Interviewer: What surface does the binder cover?

Designer: A mostly helical face of a DUF3203 domain-containing protein from an unclassified Pseudomonas, where hydrophobic side chains lie among charged ones. The binder, a 93-residue minibinder, meets it with its second and third helices. All structures and binding outcomes here are computed, not measured in the lab.

Interviewer: The target sequence is: MPARKQMSLKQMEIHAKALCFDWNEKYPEGTTVDYESTRGSGVTLRAETKGEAFVSSCEAVIFISGVSGYVSVEHCKAVESDAVVA

The starting binder, our first running best, is: SEEELEKEIDKLFDEIEEAIRKIYKMVKDKKIRRKALRQVTEASLDILVLRMELFLEENPNVSEEEQDKKFREFFREQRKRIDDAMKEAEKNN

The two are predicted to dock like this:
């Protein structure tokens, strides 16, 4: 990855807030996600969200079923049944 | 300068809106189009970070509550602008 910019702690906090707001506007609690603990590994766990996304240590995080502790929102991809929602 | 930064921010949103128009014109499959639009709208979050930095530099003494209120104002304004662009682009294609 190229080192294009460094984010300050404040920038990281604002970005995490934006991720949380964006997630919570789109996905209610109980949303089904595919969680990938190591990004790019291809190994996913299908789970359901518990509560809203929130900021912890300048990171957007959320609780999901089957995992102890919270996980990164950026590692969750909502399972989108576009035919059902559309 | 702050004026120049605000003009650059507006230009970035013009670019996002144009990208949305191009995606709707070029991509007709709804699933593929939604995936492309997600990438474009996620770029708007970077712009939100820049806008908050400008606000905080100009207003260093505002409380966390006031910072949150301004953040939500910016977020909803940007979301409305993007949603309007998507609706217009869909209507025209």
């Amino acid at each position: 990855m190229p080192a294009r910019k460094q984010m300050s702690l404040k920038q990281m906090e604002i970005h995490a807030k934006a991720l949380c707001f964006d997630w919570n506007e789109k996905y209610p609690e109980g949303t089904t996600v595919d969680y990938e603990s190591t990004r790019g590994s291809g190994v996913t766990l299908r789970a359901e969200t518990k509560g809203e996304a929130f900021v912890s240590s300048c990171e957007a995080v959320i609780f999901i079923s089957g995992v102890s502790g919270y996980v990164s929102v950026e590692h969750c991809k909502a399972v989108e049944s576009d035919a059902v929602v559309a | 300068s702050e004026e120049e930064l605000e003009k650059e921010i507006d230009k970035l949103f013009d670019e996002i809106e144009e990208a949305i128009r191009k995606i709707y014109k070029m991509v007709k499959d709804k699933k593929i189009r939604r995936k492309a639009l997600r990438q474009v709208t996620e770029a708007s979050l970077d712009i939100l970070v820049l806008r908050m930095e400008l606000f905080l530099e100009e207003n260093p003494n505002v409380s966390e509550e006031e910072q949150d209120k301004k953040f939500r104002e910016f977020f909803r304004e940007q979301r409305k602008r993007i949603d309007d662009a998507m609706k217009e682009a869909e209507k025209n294609n």

Binder L45, in helix 2, rests on target A18 and L19. What is the expected binding outcome of L45E?

Designer: Probably diminished binding. The variant has no reliable pose. In this setting, a charge may be a poor substitute for leucine against two nonpolar residues.

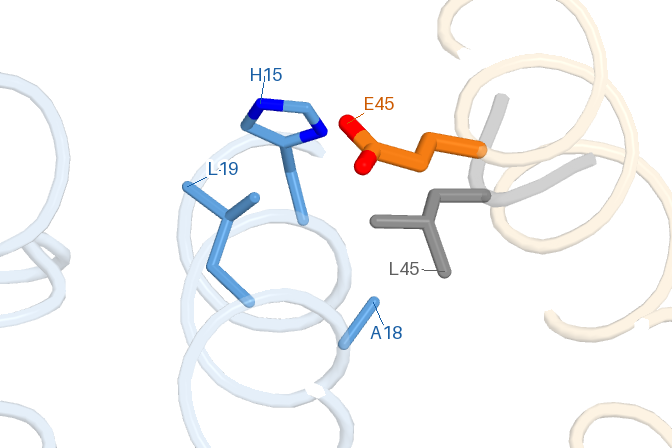
L45E near target H15, A18 and L19, with the old side chain gray, the new one orange and target residues blue. Dashes in these pictures mark polar contacts in a single prediction; the text follows the consensus of the predictions, so the two can differ.

Interviewer: Binder R34 pairs with target E80 and D82, M52 touches I14, D68 pairs with K17, and F75 lies on F21, D22 and E25. Does binding survive R34Y+M52L+D68E+F75L intact?

Designer: No, it is predicted to weaken, and the binder's placement becomes uncertain. Losing arginine's salt bridges could matter, but four simultaneous replacements obscure the cause.

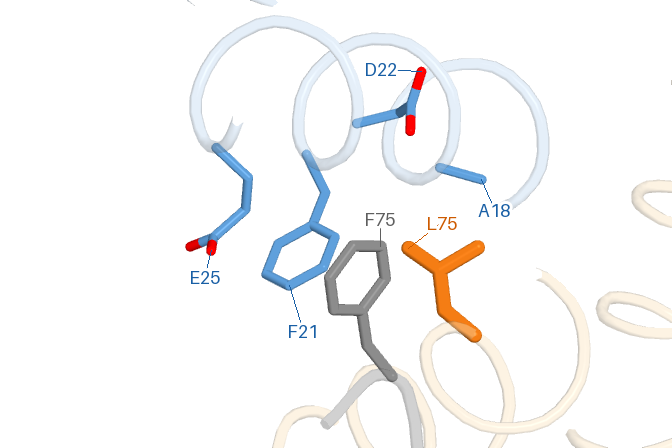
F75L beside target A18, F21, D22 and E25.

Interviewer: Binder V49 sits against target Q11, I14 and H15, while R72 and F75 both touch F21. Say we engineered V49Y+R72S+F75L into the binder. Gain, loss, or no real change?

Designer: A predicted loss, with no dependable pose. Tyrosine may crowd valine's site, while the two smaller side chains may leave target F21 less covered.

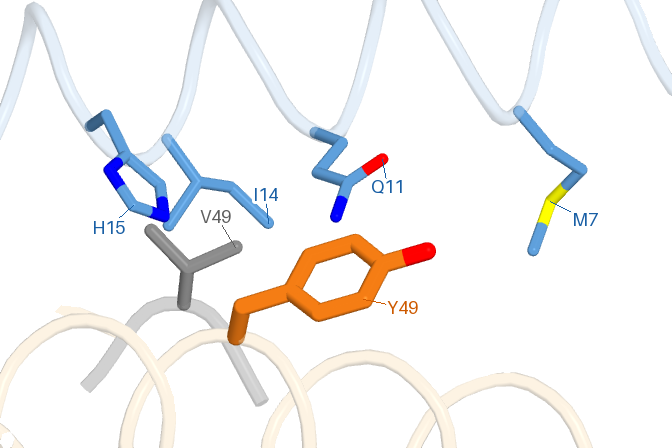
V49Y among target M7, Q11, I14 and H15.

Interviewer: Besides V49 and D68, the binder has L56 on target K10, and F71 across I14, K17, A18 and F21. Is V49I+L56D+D68W+F71L a worse binder than the running best?

Designer: Yes, it is expected to bind worse, and no clear arrangement emerges. Tryptophan cannot keep the salt bridge to target K17, which is one possible cause among several.

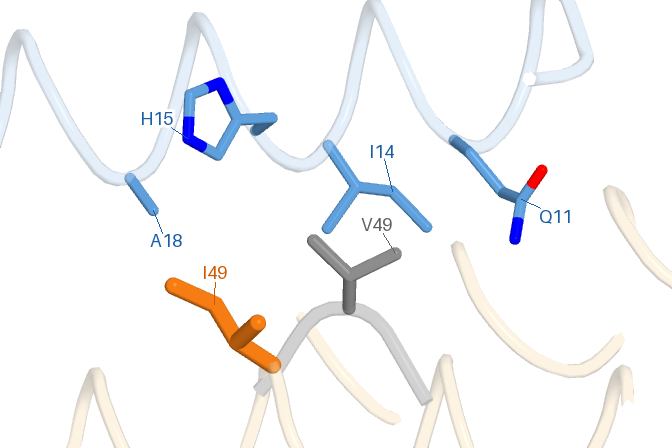
V49I with target Q11, I14, H15 and A18.

Interviewer: Binder R38 pairs with target E80 and R79 with D22, D46 grazes H15, and F71 lies as before. What do you expect from R38I+D46S+F71M+R79Y?

Designer: Probably unchanged binding, in a shifted pose. Methionine keeps all of phenylalanine's partners, Y79 lies on target E25, I38 brushes K26 and Y27, and S46 has no lasting contact. Salt bridges go, including binder R34's to E80, but binder T41 hydrogen-bonds to K26 and L48 reaches A18. Gains and losses may cancel, and we keep the starting design.

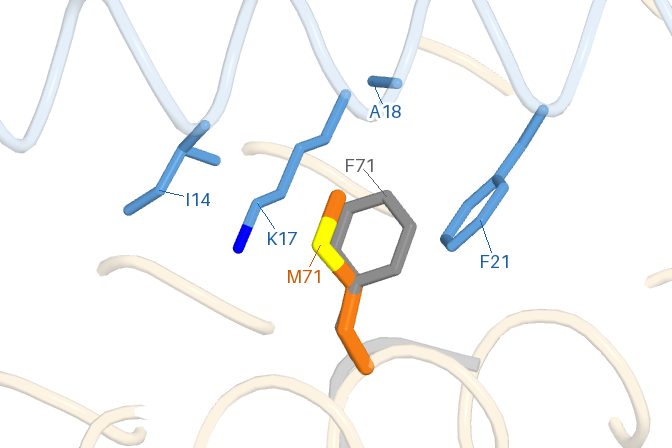
F71M against target I14, K17, A18 and F21.

Interviewer: Take binder F71 alone, in helix 3, on target I14, K17, A18 and F21. Does binding survive F71I intact?

Designer: Yes, and it is predicted to improve, so this becomes the running best. Isoleucine keeps I14, K17 and A18 but gives up F21. Binder L48 now meets target A18, and D68 rests against K17. A smaller hydrophobic side chain plausibly lets its neighbours settle closer.

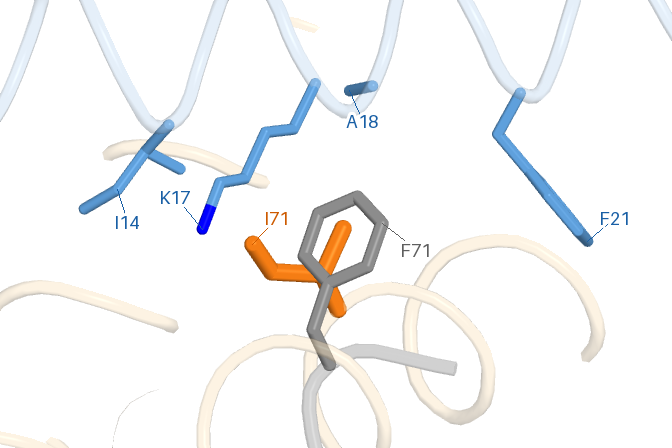
F71I against target I14, K17, A18 and F21.

Interviewer: Now binder L45 touches target L19, L48 touches A18, E53 hydrogen-bonds to Q11, and F75 lies on F21 and D22. Say we introduced L45E+L48W+E53S+F75M. Gain, loss, or no real change?

Designer: A predicted gain, and all four carry forward. The pose shifts. W48 spans target I14 and A18, S53 keeps the bond to Q11, and M75 keeps F21 and D22. E45 hydrogen-bonds to target H15, though it lies near the like-charged E74. L45E fared worse alone, so its effect seems to depend on its surroundings. Perhaps tryptophan supplies the hydrophobic contact that leucine gave up, but no single replacement can take the credit.

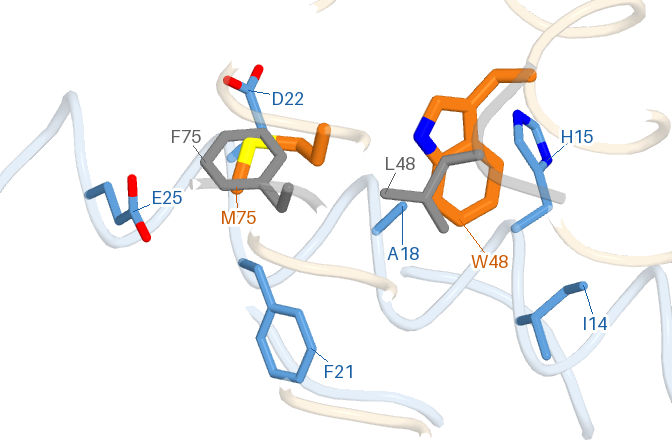
F75M and L48W along target I14, H15, A18, F21, D22 and E25.

Interviewer: Binder E42 pairs with target R39, A43 has no regular partner, V49 touches M7, Q11 and H15, and R72 lies on F21. Is E42P+A43L+V49A+R72L worse than the running best?

Designer: Yes, it is predicted to bind far worse, without a trustworthy pose. Proline removes a salt bridge and may distort helix 2, while alanine would fill less of valine's site.

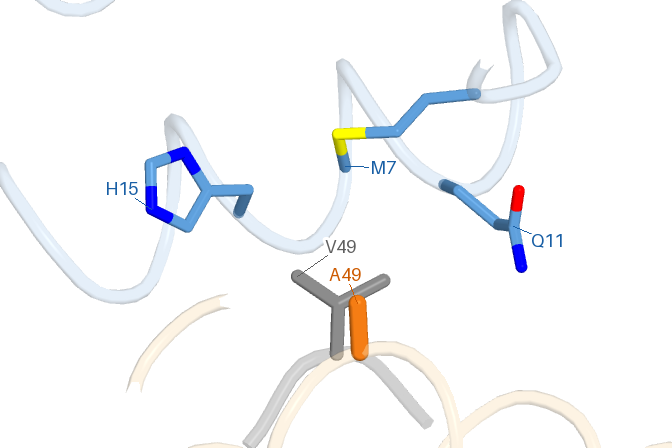
V49A near target M7, Q11 and H15.

Interviewer: Binder E42, D46 and D68 form salt bridges with target R39, R4 and K17 respectively, and D68 also touches F21. What is the expected outcome of E42Q+D46S+D68K?

Designer: Probably greatly diminished binding, with no settled pose. All three acids disappear and a lysine would face target K17, so lost charge complementarity is a reasonable explanation.

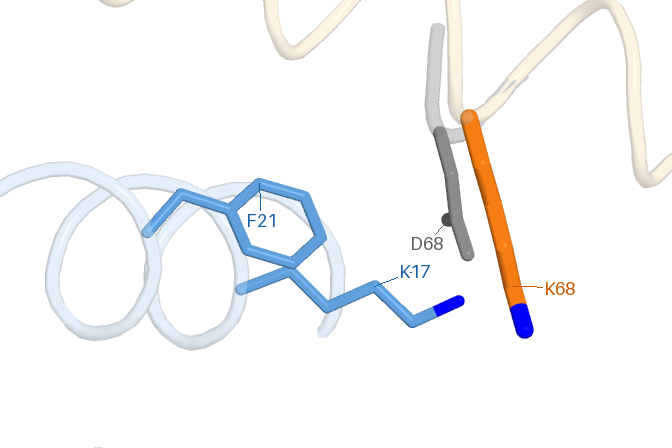
D68K near target K17 and F21, with the variant laid onto the earlier design's pose.

Interviewer: Consider just binder D68, with its contacts to target K17 and F21. Does binding survive D68E intact?

Designer: No, it weakens sharply in the prediction. Glutamate keeps both contacts and binder L56 gains one with target K10, but binder Q67 loses its hydrogen bond to K10. The extra methylene may disturb the spacing, though the contacts hardly explain so large a drop.

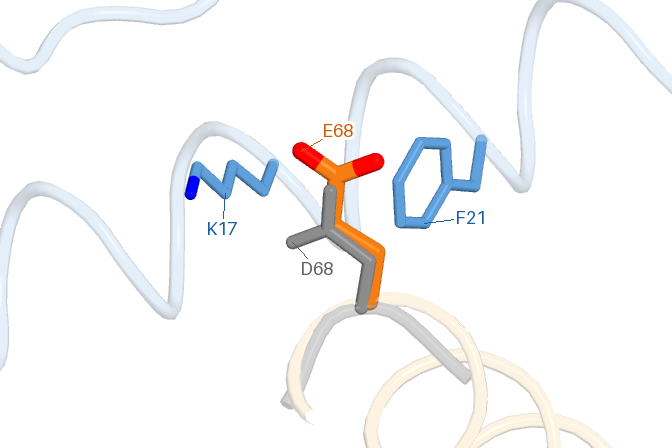
D68E beside target K17 and F21.

Interviewer: Binder S53 hydrogen-bonds to target Q11. With S53G, is it gain, loss, or no real change?

Designer: An expected loss. Glycine makes no lasting contact, and binder Q67 again loses target K10. Glycine also tends to destabilize helices, which may matter alongside the missing hydroxyl.

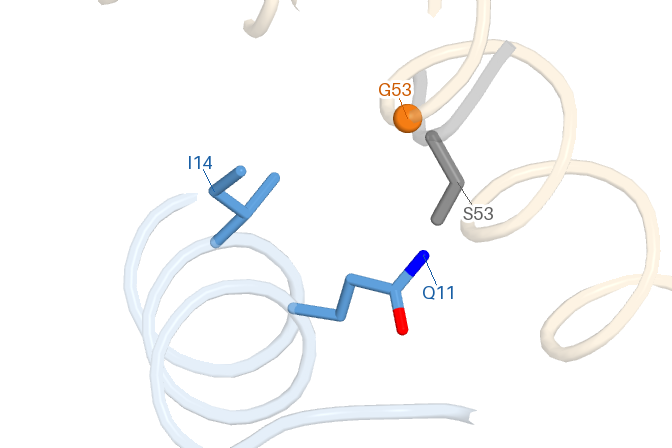
S53G near target Q11 and I14.

Interviewer: Binder R72, in helix 3, lies against target F21. Is R72F a worse binder than the running best?

Designer: Yes, far worse by prediction, and its position on the target is unresolved. Pairing two aromatic rings sounds attractive, but this site may need arginine's flexible stem and charged tip, with acidic target E25 nearby.

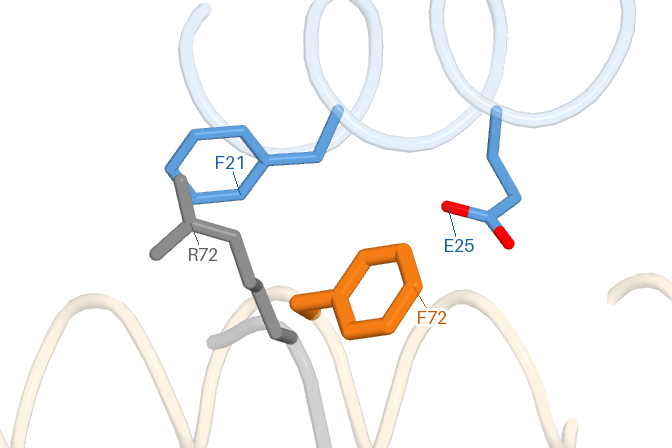
R72F near target F21 and E25.

Interviewer: Binder E2 and F13, in helix 1, have no regular target contact, and R38 sits near the like-charged target R39. What do you expect from E2R+F13M+R38Q?

Designer: Probably improved binding, making this the running best. R2 and M13 stay off the target, while Q38 rests on target K77. Binder W48 trades I14 for H15 and L19, S53 loses its bond to Q11, and R34 is no longer close to K77. Relief of repulsion between positive charges is plausible, though the helix 1 replacements may contribute.

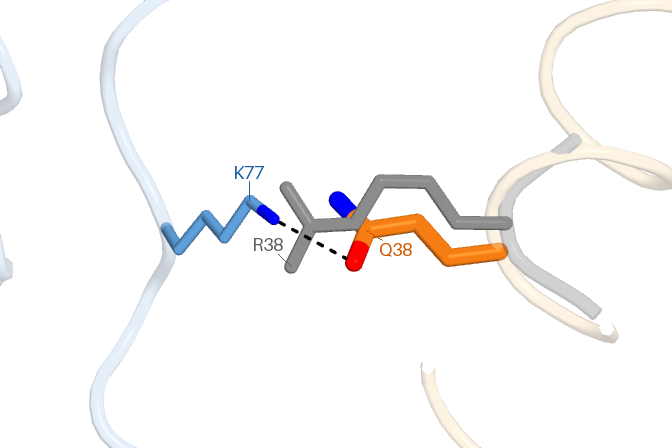
R38Q beside target K77, with the old binder laid onto the new pose.

Interviewer: Binder E42 pairs with target R39, A43 has no partner, E45 hydrogen-bonds to H15, and L56 touches K10. Does binding survive E42D+A43P+E45L+L56M intact?

Designer: No, it is predicted to weaken greatly, leaving no credible pose. Proline may disrupt helix 2, aspartate may fall short of R39, and leucine cannot hydrogen-bond to H15. Their effects can't be separated.

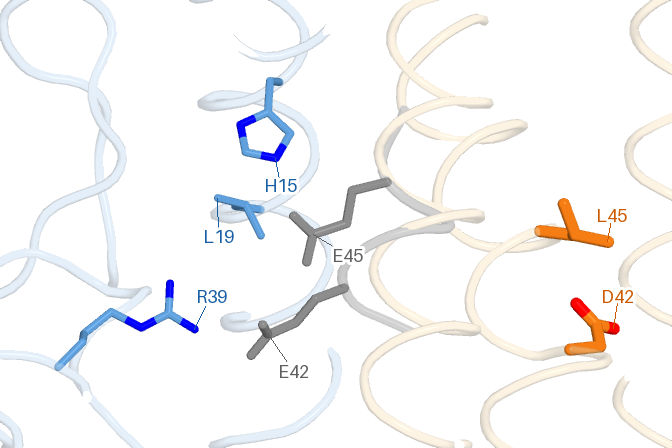
E45L and E42D near target H15, L19 and R39, with the variant laid onto the earlier design's pose.

Interviewer: Binder K11, in helix 1, makes no steady contact with the target. Say we made K11R. Gain, loss, or no real change?

Designer: A large predicted loss. Arginine stays off the target too, yet binder Q38 loses target K77 and W48 loses H15. The contacts don't reveal why such a mild, remote replacement does this.

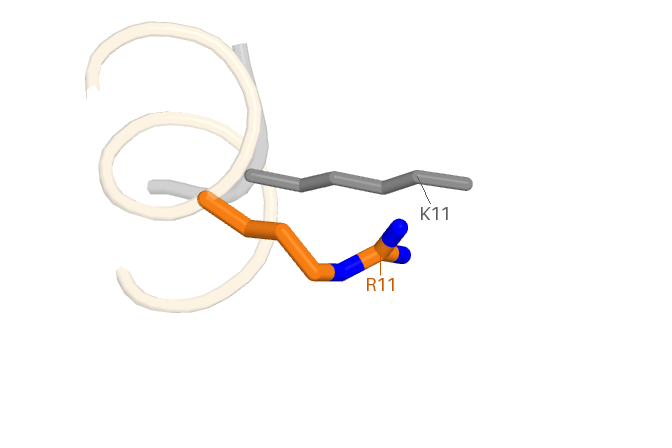
K11R, with no target residue close enough to be drawn.

Interviewer: Binder Q38 touches target K77 and W48 covers H15, A18 and L19, while D46 and F74 now lack regular partners. Is Q38R+D46Y+W48I+F74L worse than the running best?

Designer: Yes, it is expected to bind worse. R38 pairs with target E80 and S53 regains Q11, but I48 only grazes A18, and Y46 and L74 find no partner. Binder E45 loses its bond to H15 and moves near the acidic D22. Losing tryptophan's broad coverage may outweigh the new polar contacts.

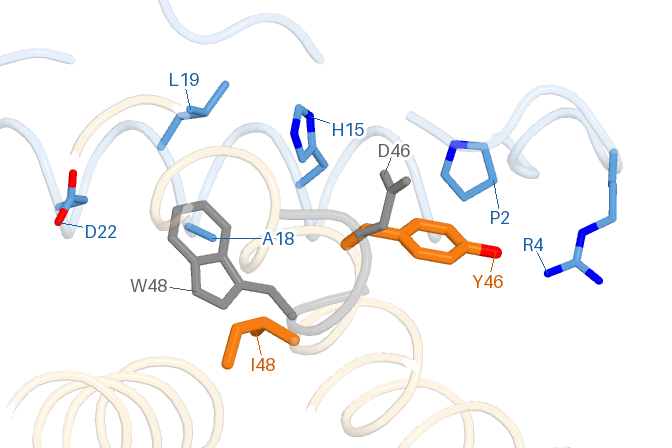
W48I and D46Y with target P2, R4, H15, A18, L19 and D22.

Interviewer: Binder E42 pairs with target R39 and D68 with K17, while D68, R72 and M75 all touch F21. What is the expected outcome of E42I+D68E+R72L+M75K?

Designer: Probably much diminished binding, with no convincing pose. D68E alone was already costly. The lost pairing with R39 and altered packing around F21 may add to that.

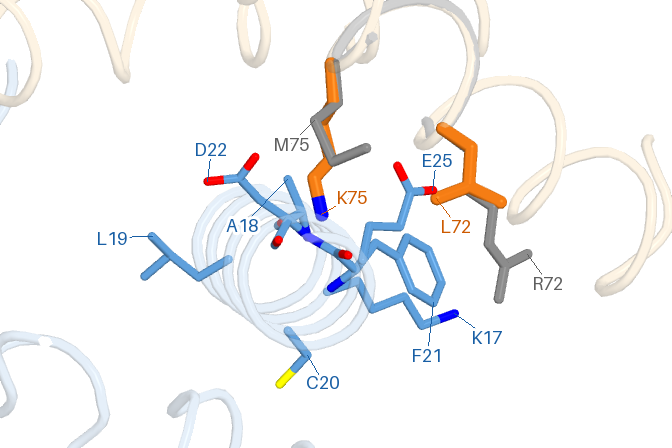
M75K and R72L near target K17, A18, L19, C20, F21, D22 and E25, with the variant laid onto the earlier design's pose.

Interviewer: Binder L5, K35 and A85, one in each helix, have no lasting target contacts. Does binding survive L5K+K35D+A85V intact?

Designer: No, it is predicted to weaken. D35 just brushes target K77, and the other two remain off the target. The contacts don't explain it, though the binder's own fold might be affected.

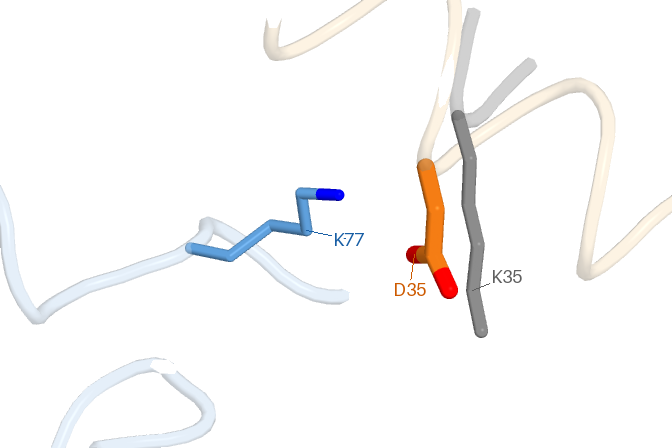
K35D near target K77.

Interviewer: Which design comes out best overall?

Designer: The one carrying E2R+F13M+R38Q+L45E+L48W+E53S+F71I+F75M. It has a confidently modelled interface and is predicted to bind far better than the start. Its sequence is: SREELEKEIDKLMDEIEEAIRKIYKMVKDKKIRRKALQQVTEASEDIWVLRMSLFLEENPNVSEEEQDKKIREFMREQRKRIDDAMKEAEKNN

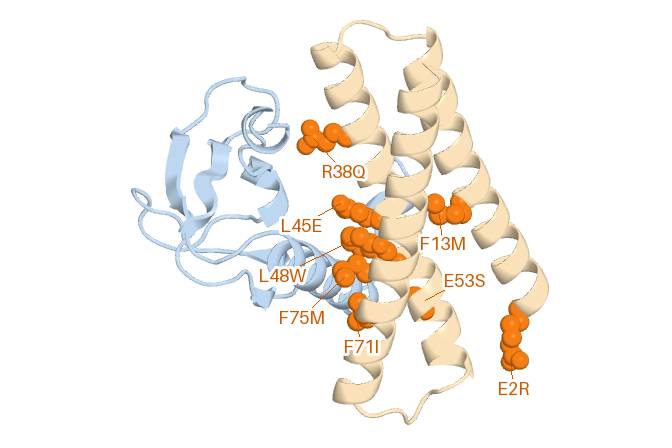
The final complex, with the target pale blue, the binder pale orange and side chains that differ from the start as orange spheres.

Interviewer: What does this target want from a binder?

Designer: The predictions favor hydrophobic coverage of the target helix from I14 to F21. Binder position 71 suits a compact isoleucine, the only improvement isolated by a single replacement. Around it sit a broad tryptophan at 48, valine at 49, and methionines at 52 and 75, with L56 reaching target K10.

At the edges, they favor matched polar partners: binder E42 for target R39, E45 for H15 in this context, Q67 for K10, E64 and a short aspartate at 68 for K17, and R76 and R79 for the acidic D22 and E25 patch. Arginine suits 72, against target F21, and neutral glutamine appears to suit 38.

They argue against glutamate at 68, phenylalanine at 72 and glycine at 53. Less certainly, they argue against prolines in helix 2, stripping the binder's acids or shrinking W48. Even a conservative replacement away from the interface, such as K11R, can carry a large predicted cost.